Tuning a minibinder against an HPr family phosphocarrier protein

The target was an HPr family phosphocarrier protein from Thermoactinomycetaceae: MELTSQCQISPGLNLAKVLRFIKTADQFNCYILIETNKTTVNAKSLLGMCMLAASLTNRRVTLRTSGTDAEMALDHLKKLLSDDSEEITS

The starting minibinder was: SNVFSKSGDVDEIEKLLIEFAKDFEEIKKAVKDADKKEKKKAKEKIKKKFKKIKKKVEKYTKKNDDGDDEELTEVVKKLEKELREFFAKI

Here is the predicted structure of the unmutated complex.
Amino acid sequence: MELTSQCQISPGLNLAKVLRFIKTADQFNCYILIETNKTTVNAKSLLGMCMLAASLTNRRVTLRTSGTDAEMALDHLKKLLSDDSEEITS
Amino acid sequence: SNVFSKSGDVDEIEKLLIEFAKDFEEIKKAVKDADKKEKKKAKEKIKKKFKKIKKKVEKYTKKNDDGDDEELTEVVKKLEKELREFFAKI
Repeated sequence: MELTSQCQISPGLNLAKVLRFIKTADQFNCYILIETNKTTVNAKSLLGMCMLAASLTNRRVTLRTSGTDAEMALDHLKKLLSDDSEEITS
Repeated sequence: SNVFSKSGDVDEIEKLLIEFAKDFEEIKKAVKDADKKEKKKAKEKIKKKFKKIKKKVEKYTKKNDDGDDEELTEVVKKLEKELREFFAKI
């Protein structure tokens, strides 16, 4: 199963957010790609995510998931990318 | 602020990571059609750049005590794994 969703990456994508995103992505078995008009990166790759962060111009991306847990991955990851909502502790 | 959690040392590591990610993407493109000798040179270039980042992280963790350095140690481990996988494919 392959799913896509457009989302907007919150401002201030930094190393801590990248590592948290990758840690979450690693929990899913599916392939997870983040696509822009210029590049496509593997969401589980630190180098890929760093490259994404360096090349973003308008923060609009397409999140693509492919595999058996694609729907769950898409839902969790787009929330992490699209909003800098305050961390809900505990 | 949204950029850094600590002193300029973390900023410097983040900058090195971004720069490394850009260099790595260019090297990946260059080795696609490279011969054995050129691939060896690319691997050594990548290893040298990785060692620079690893040394920076180690220096930071030595200075600042640990406890909260787990994220930077995870960065080094993740990079090493990704590079190992890349070297195996080329």

All structures here were modelled, so every effect on binding is a prediction rather than a measurement.

With E25G and K78R, the binder was predicted to bind more strongly. On helix 1, E25 had rested against the target's M51; glycine scarcely reached it, and the binder's F24 took up the contact. On helix 3, arginine kept the salt bridge to the target's D26 and the packing against L46, but lost a hydrogen bond to the K44 backbone. The binder's E74 also paired with target K23. Neither swap could be credited alone, and both went into the incumbent, the best design so far.

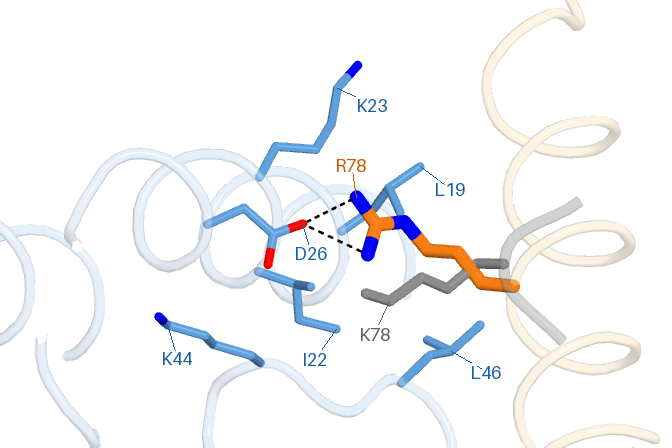
K78R, with the old side chain gray, the new one orange, and target residues including D26, K44 and L46 blue. The close-ups each come from a single predicted structure, whose polar contacts are dashed; the text goes by what most predictions agree on, which may be fewer bonds.

F4A, K22N and E82R together made the binder far inferior to the incumbent in predicted binding. E82, on helix 3, had hydrogen-bonded to the target's S45 and the backbone of L46 and L47, and arginine kept none of this. Backbone amides at the start of a helix welcome a carboxylate, so the charge reversal was the likely culprit. Alanine also gave up the N-terminal loop's contact with target L15 and A16, while N22 on helix 1 reached M51.

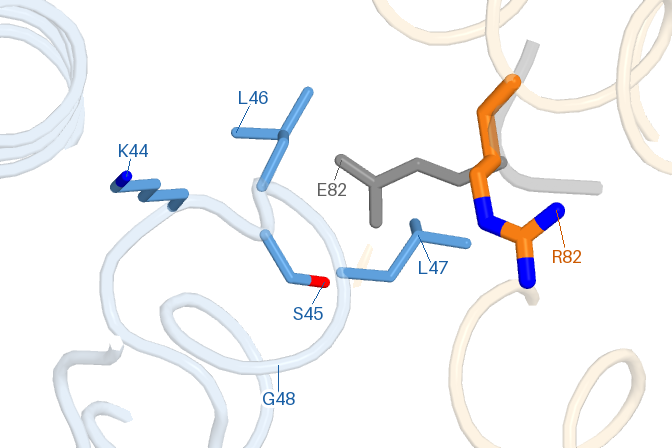
E82R beside target S45, L46 and L47.

A21I with R78F seemed to hurt modelled binding badly, leaving no reliable docking. A21 on helix 1 had sat against the target's C50 and M51, where a branched side chain may not fit, and phenylalanine could not replace the salt bridge from R78 to target D26.

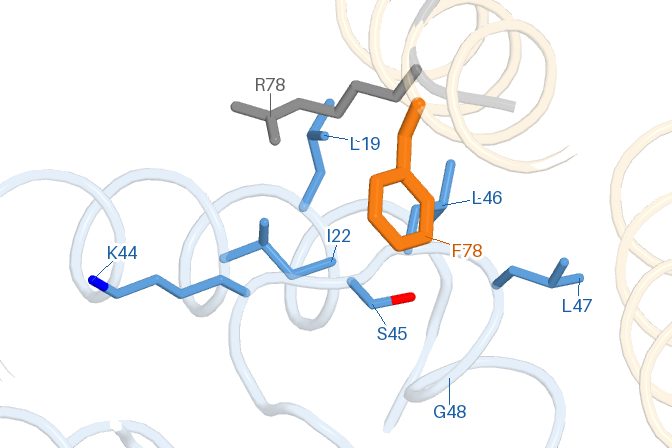
R78F laid onto the incumbent's pose, near target I22, K44 and L46.

The G25Y and R78G mutant's predicted engagement with the target faded. Tyrosine reached the target's L47, G48 and M51, but glycine abandoned D26 and L46, the binder shifted, and its E74 parted from target K23. The added packing apparently did not repay those losses.

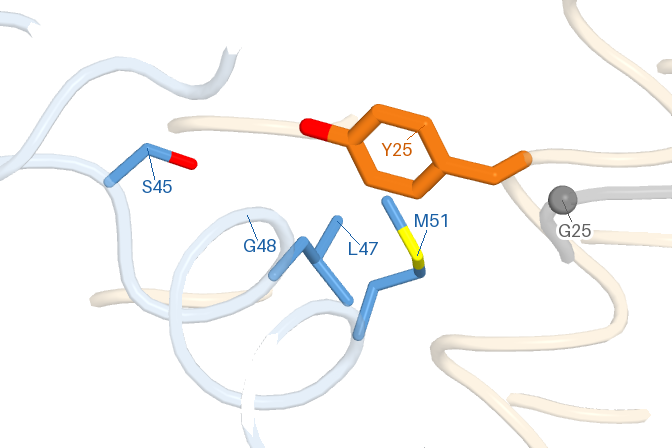
G25Y near target L47, G48 and M51.

Relative to the incumbent, F4I with L17W was predicted to bind far worse. Isoleucine lost the loop's hold on target L15 and A16. On helix 1, tryptophan extended leucine's contact with target L15 to L46 and C50, but the binder's I18 and A21 came away from target A54 and M51, as though the large ring propped the helix up.

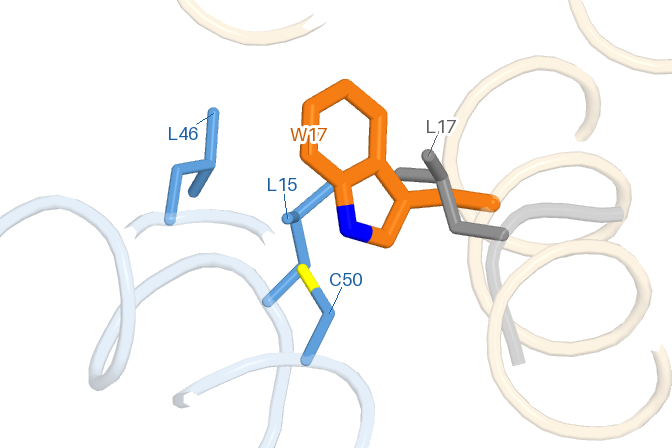
L17W among target L15, L46 and C50.

Given L17F, F24L and E71S, the binder was expected to bind much less strongly, and no trustworthy complex emerged. The swaps enlarged the residue next to target L15, removed the helix 1 ring covering L47 and M51, and shortened a helix 3 side chain that had touched L19. Their effects could not be separated.

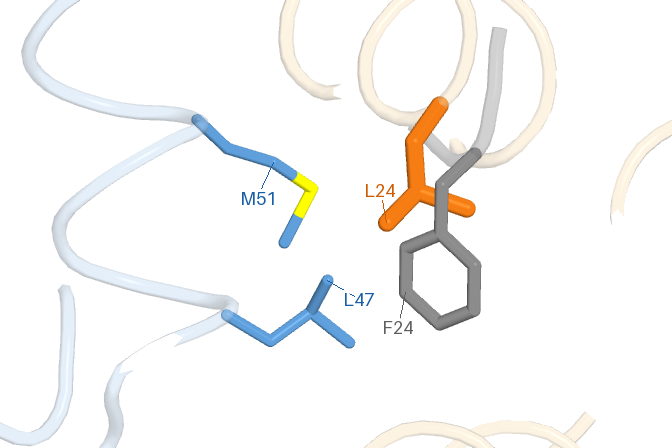
F24L beside target L47 and M51.

In predicted binding, S1L, F24M and L79D put the binder far behind the incumbent, again without a credible docking. S1, at the N-terminus, had made no lasting contact, whereas F24 and L79 had both lain against the target's L47. Placing a charge at 79, where helix 3 met the target's L46 and L47, was probably especially costly.

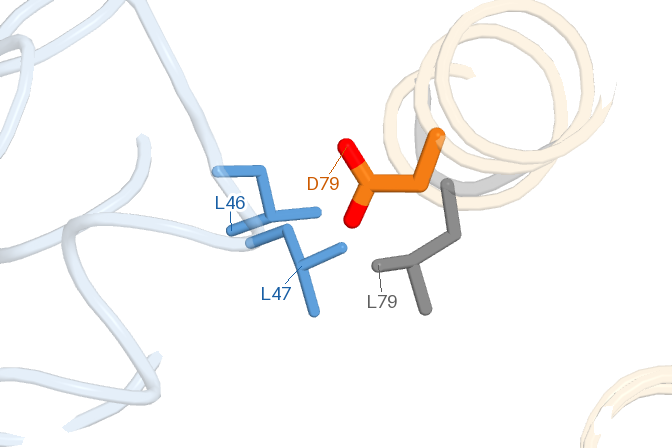
L79D laid onto the incumbent's pose, next to target L46 and L47.

F4L with E82I appeared very damaging to modelled binding, and the binder could not be placed with confidence. Leucine trimmed the loop residue that had met target L15 and A16, while isoleucine had nothing with which to accept hydrogen bonds from S45 and the adjoining backbone.

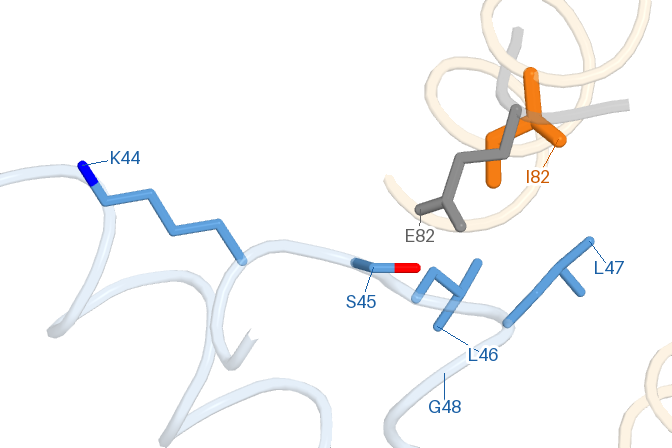
E82I near target S45, L46 and L47.

With F4L, K22L and E71D, predicted engagement held about steady, and the incumbent stayed. L4 lost the target, but L22 settled against its A54, and D71 added a salt bridge to its K23 while still touching L19. That F4L was tolerated here pointed to E82I as the previous mutant's main problem.

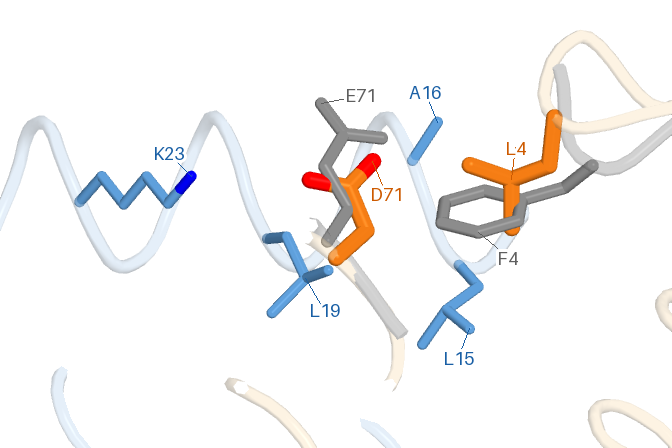
F4L and E71D with target L15, A16, L19 and K23.

Against the incumbent, E74N, R78K and E82Q were predicted to bind far worse, with no dependable pose. These modest-looking swaps altered helix 3's charged contacts all at once. Asparagine could not form a salt bridge with target K23, lysine offered D26 less hydrogen bonding than arginine, and glutamine brought no charge to the backbone beside S45.

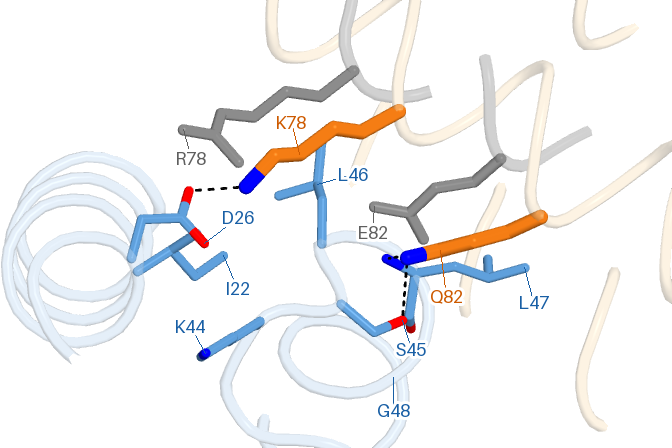
E82Q and R78K near target D26, S45, L46 and L47.

Carrying L17F, R78N and E82Q, the binder was expected to bind far more weakly, and its placement was again uncertain. Besides the added bulk beside target L15, neutral amides had replaced the charges facing D26 and the L46 and L47 backbone, so polarity alone was probably not enough.

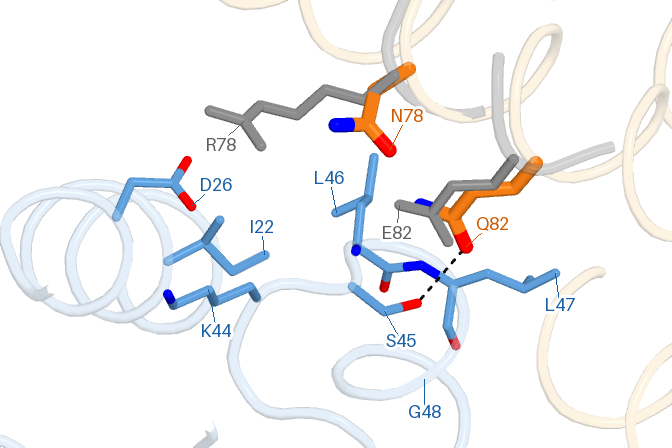
E82Q and R78N with target D26, S45, L46 and L47.

E14L, E71F and R78K left the binder far inferior in modelled binding. L14 on helix 1 still touched target L15, but F71 lost L19. Lysine at 78 reached the target's K44 backbone and L46 yet missed D26, and the binder's E74 lost target K23. Lysine had bridged to D26 in the starting design, so the other swaps may have shared the blame.

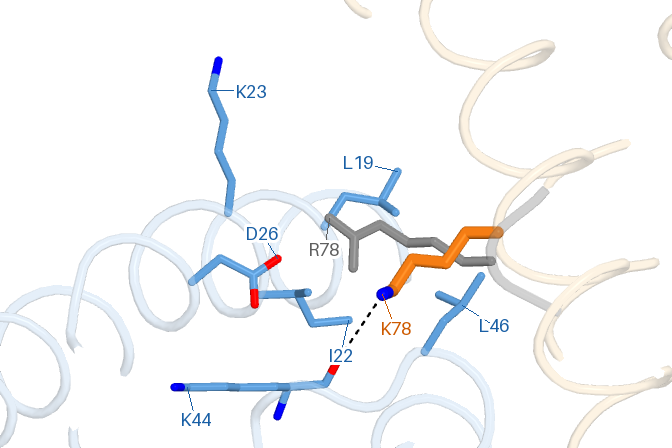
R78K near target D26, K44 and L46.

F24Y, L79F and E82D seemed to help predicted binding. Tyrosine kept the contacts with target L47 and M51, and F79 reached beyond L46 and L47 to C50. Aspartate preserved the hydrogen bonds to target S45 and the L46 and L47 backbone, while the binder's L83 now met L47. A shorter carboxylate and a larger hydrophobe plausibly made a snugger fit, and this mutant became the incumbent.

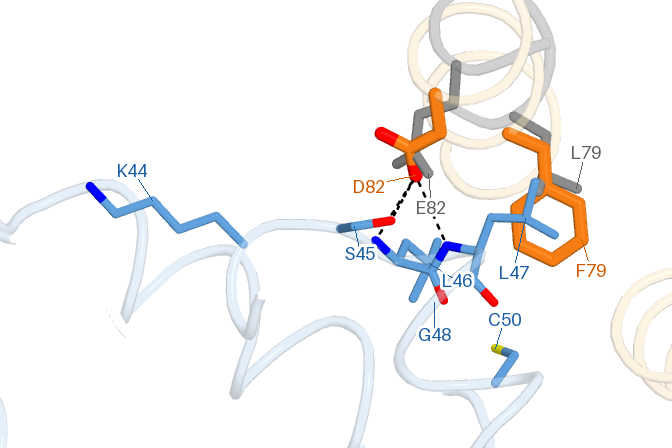
E82D and L79F around target S45, L46, L47 and C50.

The F4Y, G25N and V75I mutant's expected engagement fell sharply. Y4 made no lasting contact, though F4 had by then only grazed target L15. N25 hydrogen-bonded to the target's L47 backbone and displaced, or at least replaced, the binder's Y24 at target M51. On helix 3, I75 added target L19 to L15 and L46. The contacts did not explain so large a drop.

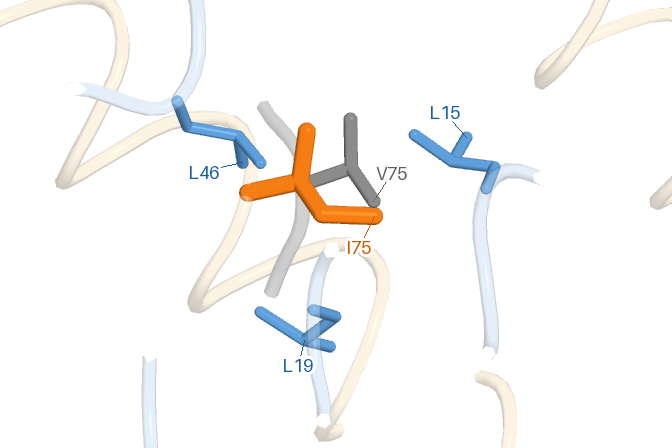
V75I among target L15, L19 and L46.

Relative to the incumbent, S5K, D23Y and E74F were predicted to bind better, and all were carried forward. Neither the loop position 5 nor position 23 on helix 1 engaged the target, before or after. E74 had by then touched only target L19, whereas phenylalanine lay against both L19 and K23, and the binder's E71 took up the salt bridge to K23. The ring probably suited lysine's greasy stem, though it was never tested alone.

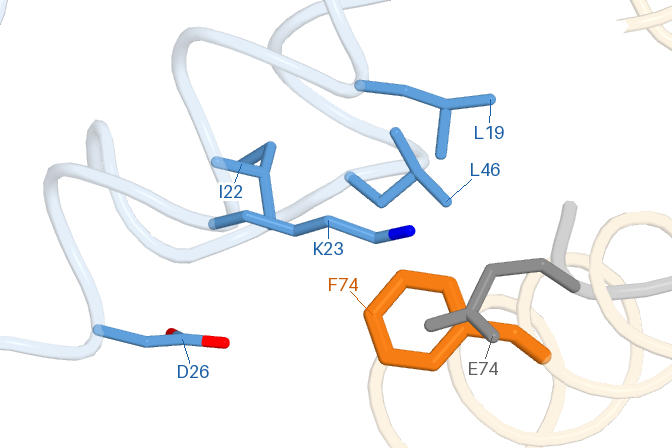
E74F beside target L19 and K23.

With K22E, K28R and E71D, the binder was expected to bind about as strongly, so the incumbent stood. E22 still touched target A54, and D71 kept the bridge to K23 while adding L19. On helix 1, R28 turned lysine's glancing contacts into hydrogen bonds to target T39 and the T40 backbone, plus packing against M51, with no evident net gain.

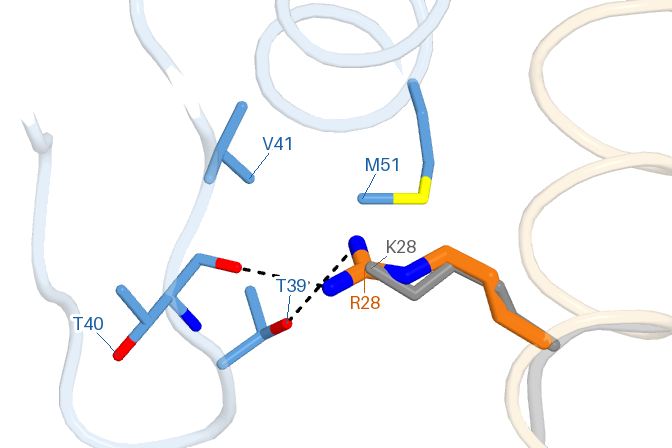
K28R near target T39, T40 and M51.

The best design combined S5K, D23Y, F24Y, E25G, E74F, K78R, L79F and E82D. It had a confidently modelled interface and was predicted to bind far better than the start: SNVFKKSGDVDEIEKLLIEFAKYYGEIKKAVKDADKKEKKKAKEKIKKKFKKIKKKVEKYTKKNDDGDDEELTFVVKRFEKDLREFFAKI

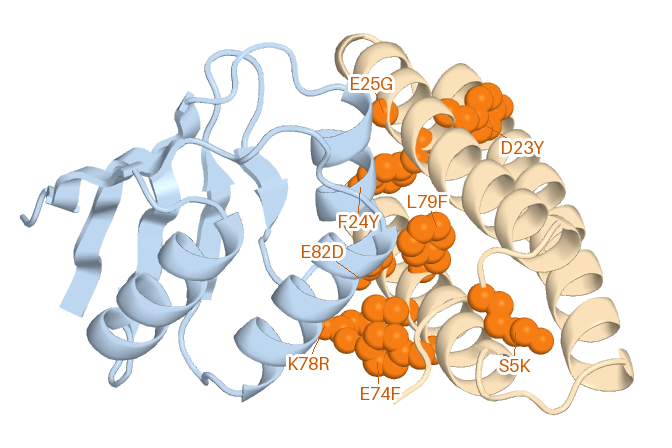
The final complex, with the target pale blue, the binder pale orange, and side chains that differ from the start as orange spheres.

For this target, the predictions favor a hydrophobic face secured by charges on helix 3. Binder position 82 wants a carboxylate for the target's S45 and the L46 and L47 backbone; every mutant with arginine, isoleucine or glutamine there fared far worse. Position 78 wants arginine opposite target D26, and an acid of either length at 71 can serve K23.

Around the target's L46, L47, C50 and M51, the favored binder had aromatic rings at 20, 24 and 79, leucine at 83, and small residues at 21 and 25. F74 and V75 covered target L19, while F4 and E14 met L15. Positions 22 and 28 looked more forgiving. The predictions argue against aromatic bulk at 17, larger residues at 21 or 25, a charge at 79, and giving up the charges at 78 or 82, although each of these lessons came from swaps made in combination.